# Fitting a helical minibinder to DnaJ

The surface this minibinder covers on the bacterial chaperone DnaJ is mostly helical, with aliphatic and aromatic side chains lying among lysines and other polar groups.

Target sequence: MEVAMFDELSSEDEKKKWLFKENIRLQELSRNLEDERKLIEIQMGMLQRQQSKNMLLKKQLESQRDLFEQKWNILERETRQLAIDKDKFEREKLIYKDKVYREARRSMSNAENVKIFFKGVEDTASLKKRYKALLKIYHPDNMHGDKELLQAINTEYERLSRFYLGT

Starting binder: SEAEREEYLRFLRVLRESIAFRLESYLNSAREEYRDNGPEMSPEELREFRDDVKEGADDYRLFIRILDEARAAAEAS

Modelled complex:
Amino acid sequence: MEVAMFDELSSEDEKKKWLFKENIRLQELSRNLEDERKLIEIQMGMLQRQQSKNMLLKKQLESQRDLFEQKWNILERETRQLAIDKDKFEREKLIYKDKVYREARRSMSNAENVKIFFKGVEDTASLKKRYKALLKIYHPDNMHGDKELLQAINTEYERLSRFYLGT
Amino acid sequence: SEAEREEYLRFLRVLRESIAFRLESYLNSAREEYRDNGPEMSPEELREFRDDVKEGADDYRLFIRILDEARAAAEAS
Repeated sequence: MEVAMFDELSSEDEKKKWLFKENIRLQELSRNLEDERKLIEIQMGMLQRQQSKNMLLKKQLESQRDLFEQKWNILERETRQLAIDKDKFEREKLIYKDKVYREARRSMSNAENVKIFFKGVEDTASLKKRYKALLKIYHPDNMHGDKELLQAINTEYERLSRFYLGT
Repeated sequence: SEAEREEYLRFLRVLRESIAFRLESYLNSAREEYRDNGPEMSPEELREFRDDVKEGADDYRLFIRILDEARAAAEAS
């Protein structure tokens, strides 16, 4: 009877011992889980701050991109306008050149007006030099198809050539 | 008469502008030839090129001077 009671008491002491150890184990586990939970909260806070920084950086980059695109579009429009203005200027030069040549031909239809080209000629040598210079300037390929100007120059050259040769 | 003098001055101005245009075209053509062929020219060839361009340009400038003197004379009368 005492051996059976002693065995039961011994079994009760082992159960209490086991429950005490188990309680310590559960308290330690609970403390470790709380420490992990706090660490996770710190890590989540860091992640949220990093996400906020990334969001602000993204908005900054989008604003810089939009500003760059705006400046690029202005530059593109100005470059196109410059090309248009250059093309207009080249056409205006051609129109002005044609106007000057037409006015010169109209004014030179009078044979007296070509005498100005030979002003200051005093001998056959200077006459020939002046005439060669005029032929270079008014070469048929460079004339606007005005034979009357070249004929007037040739006529005055022949008249002056006879004068200086004494024929 | 005054009308004849004004027409003569207009003639001198138009002719001067025509010759000045031809001079500028001549000089532009010379600049393009130098740009295309200049790197391959010897020092002697480059001197000859410059002298030829100057001689041609001086012919144009002579006629511009003649026209300027004629205009000055007509304006003084």

All structures and changes in binding here come from computation, not experiment.

Binder helix 1 runs along the target from Y96 to F117 and also reaches I137 and Y138, while helix 2 covers target I116, F117 and the stretch from R130 to I137. Each trial alters the template, meaning the best design so far. Replaced residues always belong to the binder, and their contact partners to the target.

## Trial 1: Y8L and F21R

On helix 1, Y8 grazes I116, and F21 rests against Y96 and V100. Introducing Y8L and F21R is predicted to lower binding sharply, and the binder cannot be placed reliably. Putting a charge against a nonpolar patch is a plausible cause, though the replacements are not separated.

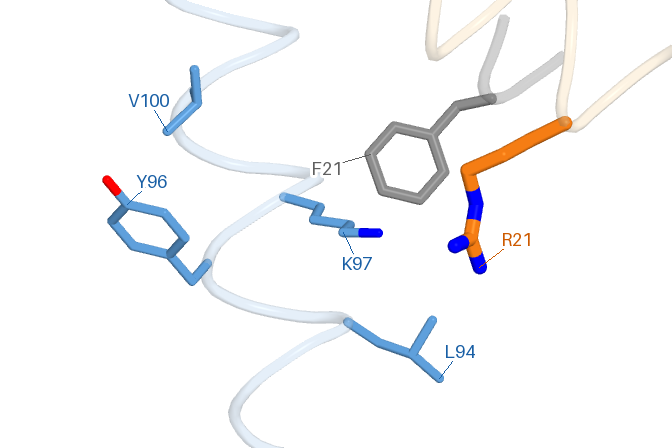
F21R near target L94, Y96, K97 and V100, with the old side chain gray, the new one orange and target residues blue. Here and below, any dashes link polar atoms that lie close in one sampled model; the text counts only contacts that most of the models share.

## Trial 2: L15Y and F63Y

L15 on helix 1 touches F117, while F63 on helix 2 nestles among F117, R130, A133, L134 and I137. As a result of L15Y and F63Y, predicted affinity falls steeply, leaving no dependable pose. Either tyrosine might bury a hydroxyl without a hydrogen-bond partner.

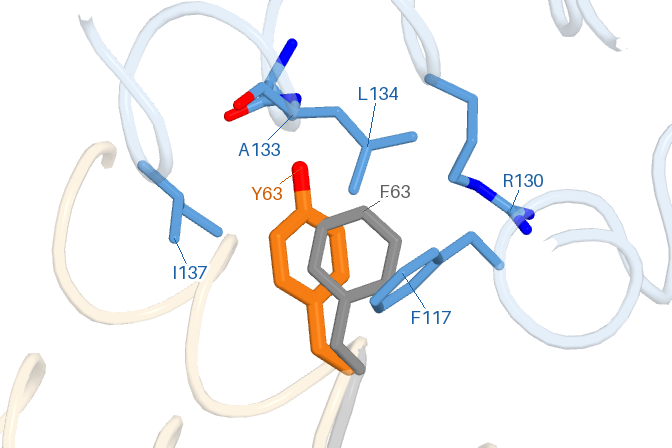
F63Y, overlaid on the template's pose, with target F117, R130, A133, L134 and I137.

## Trial 3: V14I and D59E

V14 contacts E103 and A104, and D59 on helix 2 lies against A133. The V14I, D59E mutant, which adds a carbon at each site, is computed to be strongly affinity-reducing. No trustworthy complex emerges, so contacts cannot explain why such modest changes cost so much.

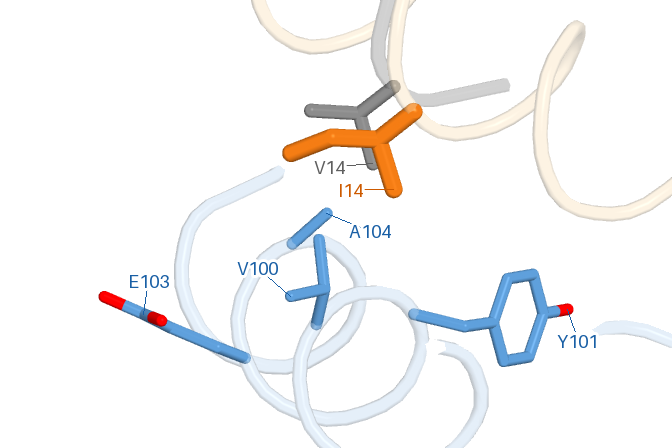
V14I beside target V100, Y101, E103 and A104.

## Trial 4: R10Y, F11V and I19P

R10 has no steady partner, F11 sits among S107, M108, N113 and I116, and I19 brushes F117 and Y138. Introducing R10Y, F11V and I19P is expected to lower binding, and the pose becomes uncertain. Valine may underfill the phenylalanine's site, and proline may distort helix 1.

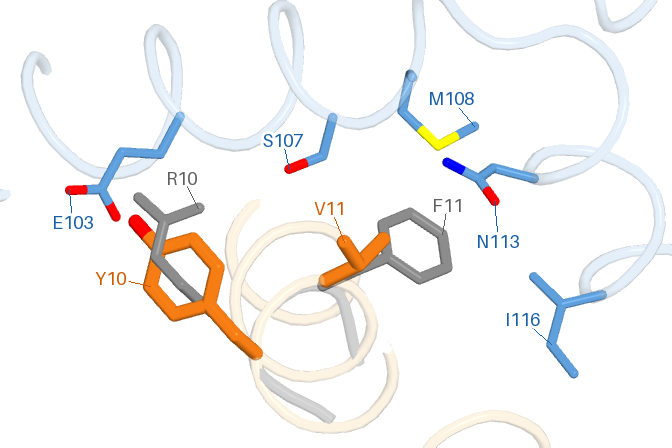
F11V and R10Y, overlaid on the template's pose, with target E103, S107, M108, N113 and I116.

## Trial 5: F63Q and A70L

F63 occupies the patch around F117 and L134, while A70, further along helix 2, skims I116 and K119. With F63Q and A70L, modelled affinity decreases greatly, and no convincing placement is found. A polar amide probably suits this greasy site poorly, although the bulkier leucine could also contribute.

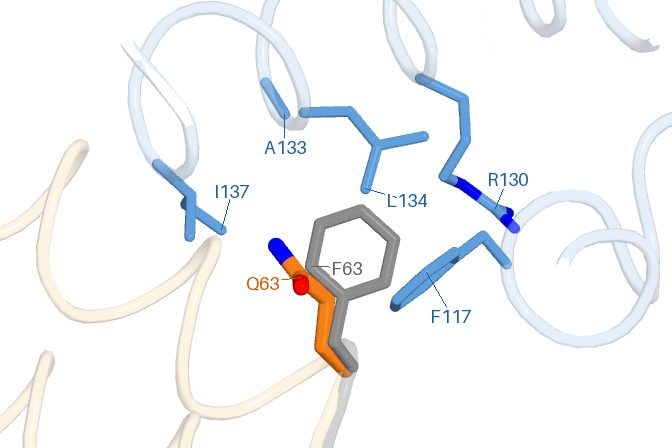
F63Q, overlaid on the template's pose, with target F117, R130, A133, L134 and I137.

## Trial 6: E17A and Y60T

E17 hydrogen-bonds to Y96, and Y60 leans on I137. The E17A, Y60T mutant is predicted to be affinity-enhancing and becomes the template.

A17 now meets V100, and T60 still reaches I137. Binder F21 extends to K93 and Y101, and binder E24 forms a salt bridge with K93, while binder R22 loses its bond to the I137 backbone and L62 leaves R130. Smaller side chains may let helix 1 settle closer, but neither replacement can take sole credit.

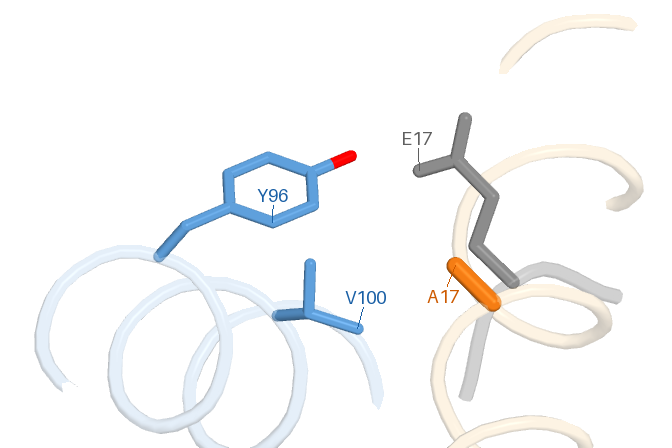
E17A with target Y96 and V100.

## Trial 7: F21A and I66F

F21 now spans K93, Y96, K97, V100 and Y101, and I66 on helix 2 touches I116. Introducing F21A and I66F is predicted to lower binding. A21 only grazes K97 and Y101, while F66 lies against K119 and G120. Binder I19 and Y26 gain contacts, but binder S18 and F63 lose some. The new packing probably cannot repay the loss of the ring at 21.

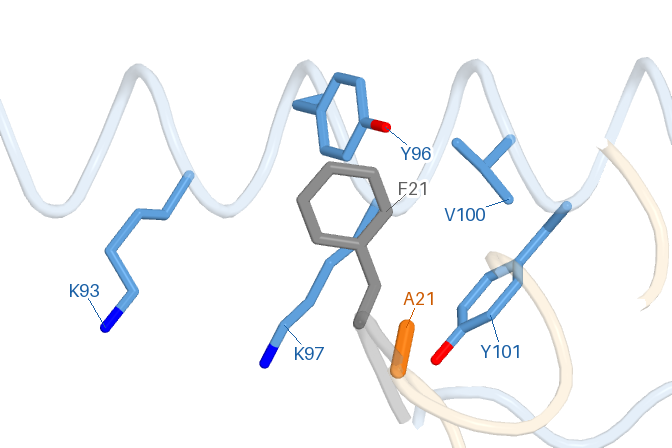
F21A among target K93, Y96, K97, V100 and Y101.

## Trial 8: F11Y and S18P

F11 fills the site by M108 and I116, and S18 lies against Y101. As a result of F11Y and S18P, computed affinity drops heavily, with no reliable bound arrangement. Proline interrupts a helix's backbone hydrogen bonding, which makes it a likely cause, though the added hydroxyl at 11 may also fit badly.

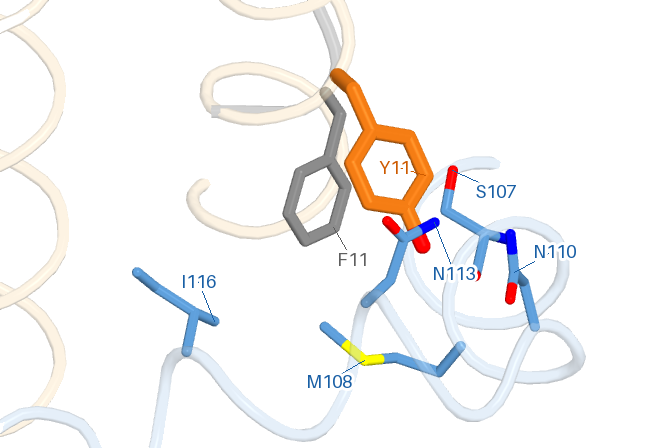
F11Y, overlaid on the template's pose, with target S107, M108, N110, N113 and I116.

## Trial 9: S18Y and T60W

S18 and T60 are small residues facing Y101 and I137, respectively. The S18Y, T60W mutant is modelled as strongly affinity-reducing. Both rings keep those partners, Y18 adds A104, and binder R22 regains its bond to the I137 backbone. However, binder F11 loses M108 and I116, and R22 leaves Y101, suggesting that the extra bulk props the surfaces apart.

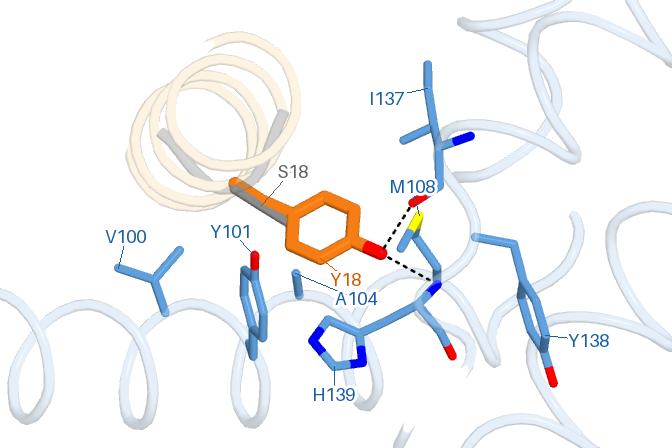
S18Y with target residues including Y101, A104, M108 and Y138.

## Trial 10: S25D and Y26L

On helix 1, S25 hydrogen-bonds to K97 and touches H144, while Y26 has no lasting contact. Introducing S25D and Y26L is predicted to raise binding, and both enter the template. D25 makes a salt bridge with K97 and a hydrogen bond to Y101, whereas L26 stays unengaged. Pairing a carboxylate with the lysine is the likelier explanation, although it is not tested alone.

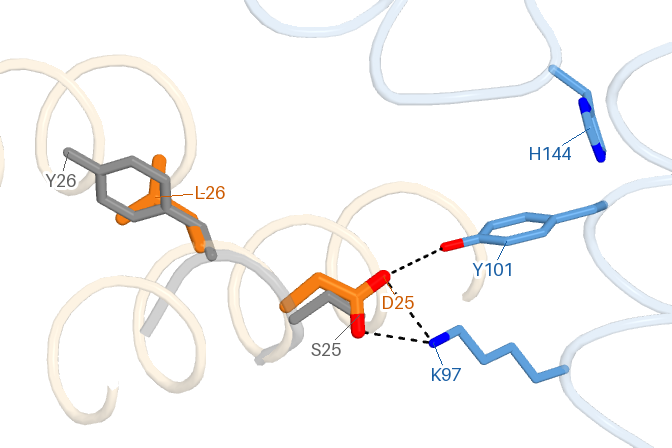
S25D and Y26L with target K97, Y101 and H144.

## Trial 11: Y8L, F21A and R22I

Y8 skims I116, and F21 covers the patch from K93 to Y101. R22 lies along Y101 and Y138 and, in this template, bonds to the I137 backbone. With Y8L, F21A and R22I, expected affinity decreases sharply, and the binder finds no clear position. Removing two neighbouring anchors probably leaves helix 1 too little grip.

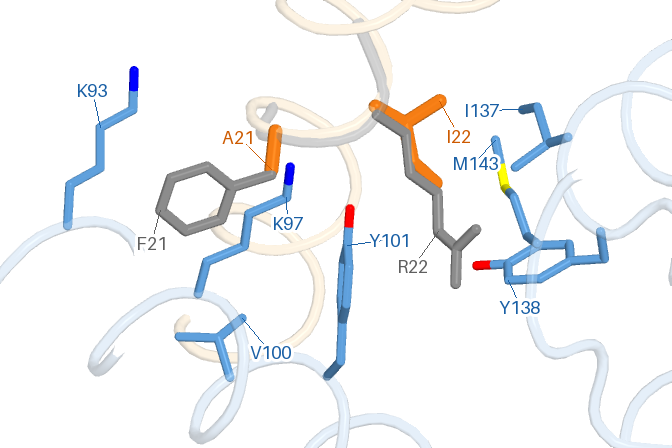
R22I and F21A, overlaid on the template's pose, with target residues including K97, Y101, I137 and Y138.

## Trial 12: V14I, D59S and T60S

V14 contacts E103 and A104, D59 contacts A133, and T60 now just brushes I137. The V14I, D59S, T60S mutant is computed to be affinity-enhancing and is carried forward.

Each new residue keeps the same partners. Binder L12 gains I116 and binder E55 gains packing against K136, while D25 loses its bond to Y101 and I66 loosens from I116. Small residues on helix 2 may allow better seating. V14I also appears in trial 3, so its effect evidently either depends on context or is outweighed by the accompanying replacements.

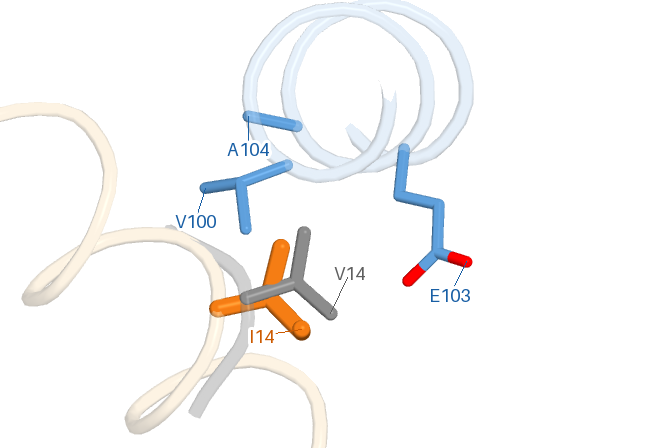
V14I with target V100, E103 and A104.

## Trial 13: F21Y and E24A

F21 lies across the patch from K93 to Y101, and E24 pairs with K93. Introducing F21Y and E24A is predicted to leave binding about intact, and the template stays. Y21 keeps all the ring's partners except K93, and A24 has no steady contact. Either ring seems acceptable here, and the salt bridge looks dispensable, unless opposing effects cancel.

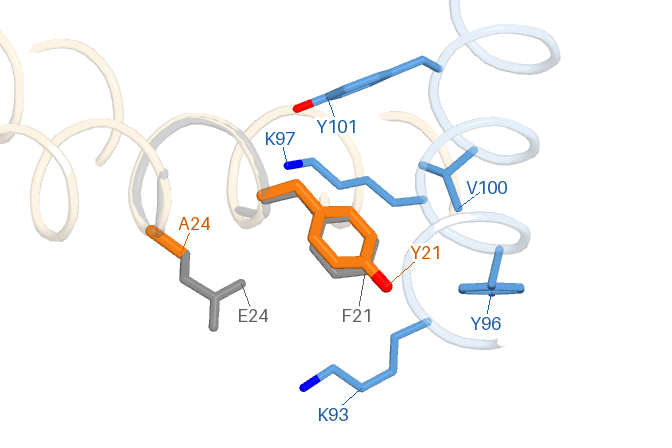
F21Y and E24A with target K93, Y96, K97, V100 and Y101.

## Trial 14: F11N, S18Y and I66Q

F11 contacts S107, M108, N113 and I116, S18 faces Y101, and I66 grazes I116, K119 and R130. As a result of F11N, S18Y and I66Q, predicted affinity decreases greatly. N11 hydrogen-bonds to S107 and N113, Q66 bonds to R130, and Y18 adds A104 and Y138. These polar bonds probably cannot replace a buried ring. As in trial 9, tyrosine at 18 also coincides with binder R22 leaving Y101.

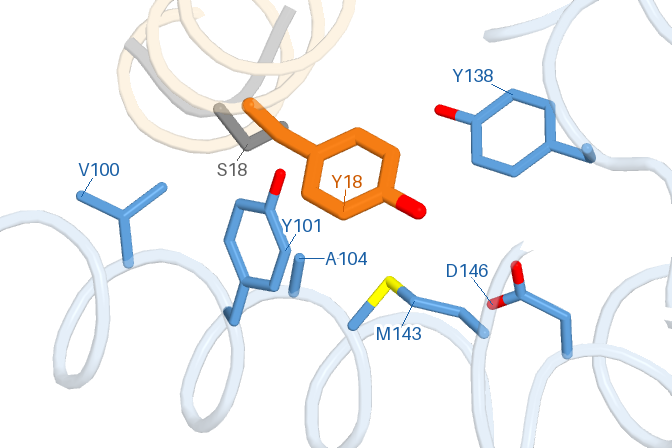
S18Y with target V100, Y101, A104, Y138, M143 and D146.

## Trial 15: R22E and D25Y

R22 rests on Y101 and Y138 and now bonds to the backbone of loop residue H144. D25 pairs with K97 and touches H144. The R22E, D25Y mutant is predicted to be strongly affinity-reducing, with no credible pose. Glutamate cannot donate arginine's hydrogen bond, and tyrosine cannot form the salt bridge, so either could be responsible.

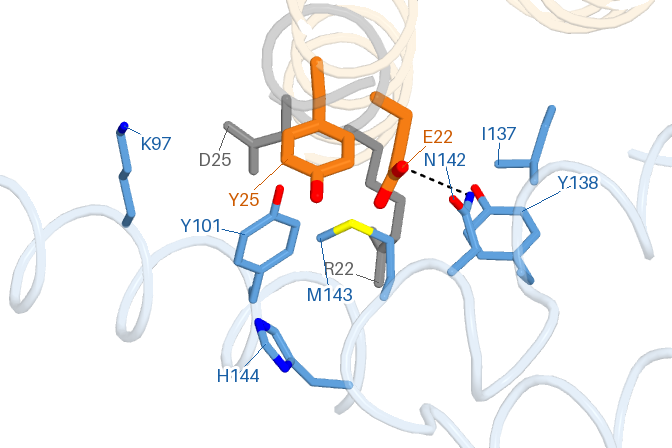
R22E and D25Y with target residues including K97, Y101, Y138 and H144.

## Trial 16: D51E and F63I

D51 on helix 2 has no regular partner, while F63 contacts F117, R130, A133, L134 and I137. Introducing D51E and F63I is expected to leave binding roughly intact, and neither is kept. E51 remains unengaged, I63 retains F117, L134 and I137, and binder I66 picks up R130. Hydrophobic packing appears to matter more than aromaticity at 63.

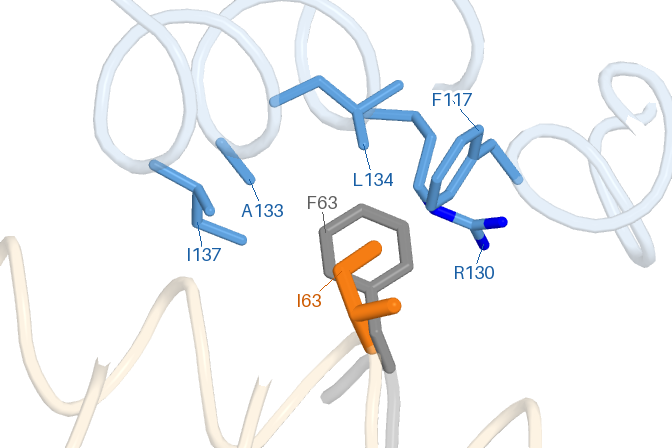
F63I among target F117, R130, A133, L134 and I137.

## Trial 17: E24Q, D25E and E55Q

These acids all pair with lysines: E24 with K93, D25 with K97, and E55 with K132 and K136. With E24Q, D25E and E55Q, computed affinity falls steeply, and the binder's placement is unresolved. Losing two charges and lengthening the third side chain probably spoils the match to this basic surface. Trial 13 suggests that position 24 is the lesser concern.

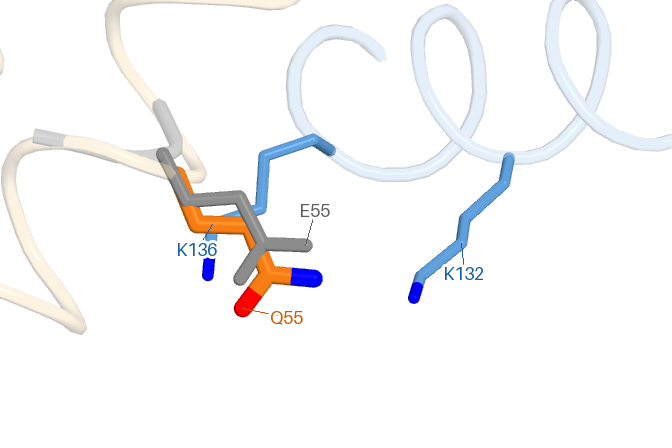
E55Q, overlaid on the template's pose, with target K132 and K136.

## Trial 18: R22V and F63W

R22 engages Y101, Y138 and the H144 backbone, and F63 fills the site around F117 and L134. The R22V, F63W mutant is modelled as strongly affinity-reducing and is dropped. V22 reaches only I137, which binder I19 also gains, and W63 keeps the old partners except A133. The lost arginine contacts are the most visible cause, though tryptophan may also crowd its site.

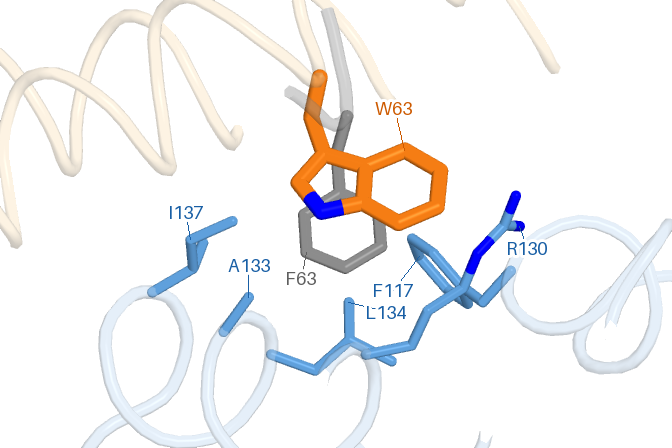
F63W among target F117, R130, A133, L134 and I137.

## The final design and what the target wants

The best design is the template from trial 12, carrying V14I, E17A, S25D, Y26L, D59S and Y60S. It is predicted to bind far better than the start, with a confidently modelled interface.

Final binder: SEAEREEYLRFLRILRASIAFRLEDLLNSAREEYRDNGPEMSPEELREFRDDVKEGADSSRLFIRILDEARAAAEAS

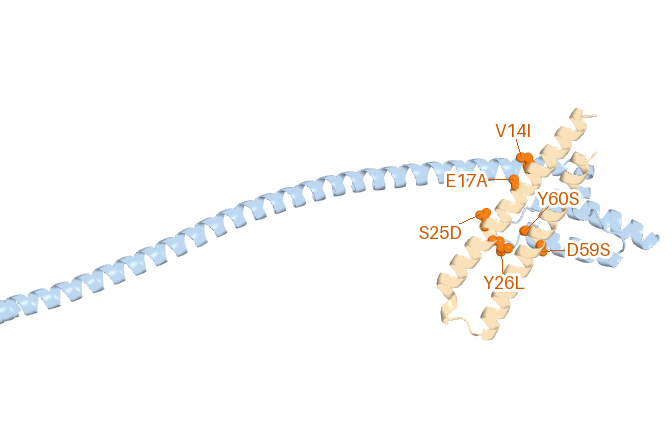
The final complex, with the target pale blue, the binder pale orange and side chains that differ from the start as orange spheres.

The predictions favor a hydrophobic core on the binder: phenylalanine at 11 against M108 and I116, leucine at 15 against F117, an aromatic ring at 21 over V100 and Y101, and phenylalanine or isoleucine at 63 against F117, L134 and I137. They also favor arginine at 22, which combines packing on target tyrosines with a backbone hydrogen bond.

Around this core, the preferred designs answer target lysines with acids, notably D25 for K97 and E55 for K132 and K136, and keep binder positions 17, 18, 59 and 60 small. The predictions argue against prolines in helix 1, bulk at 18, polar groups at 11, 15 or 63, and removing the ring at 21 or the arginine at 22. Because every trial combines replacements, each of these preferences remains an inference.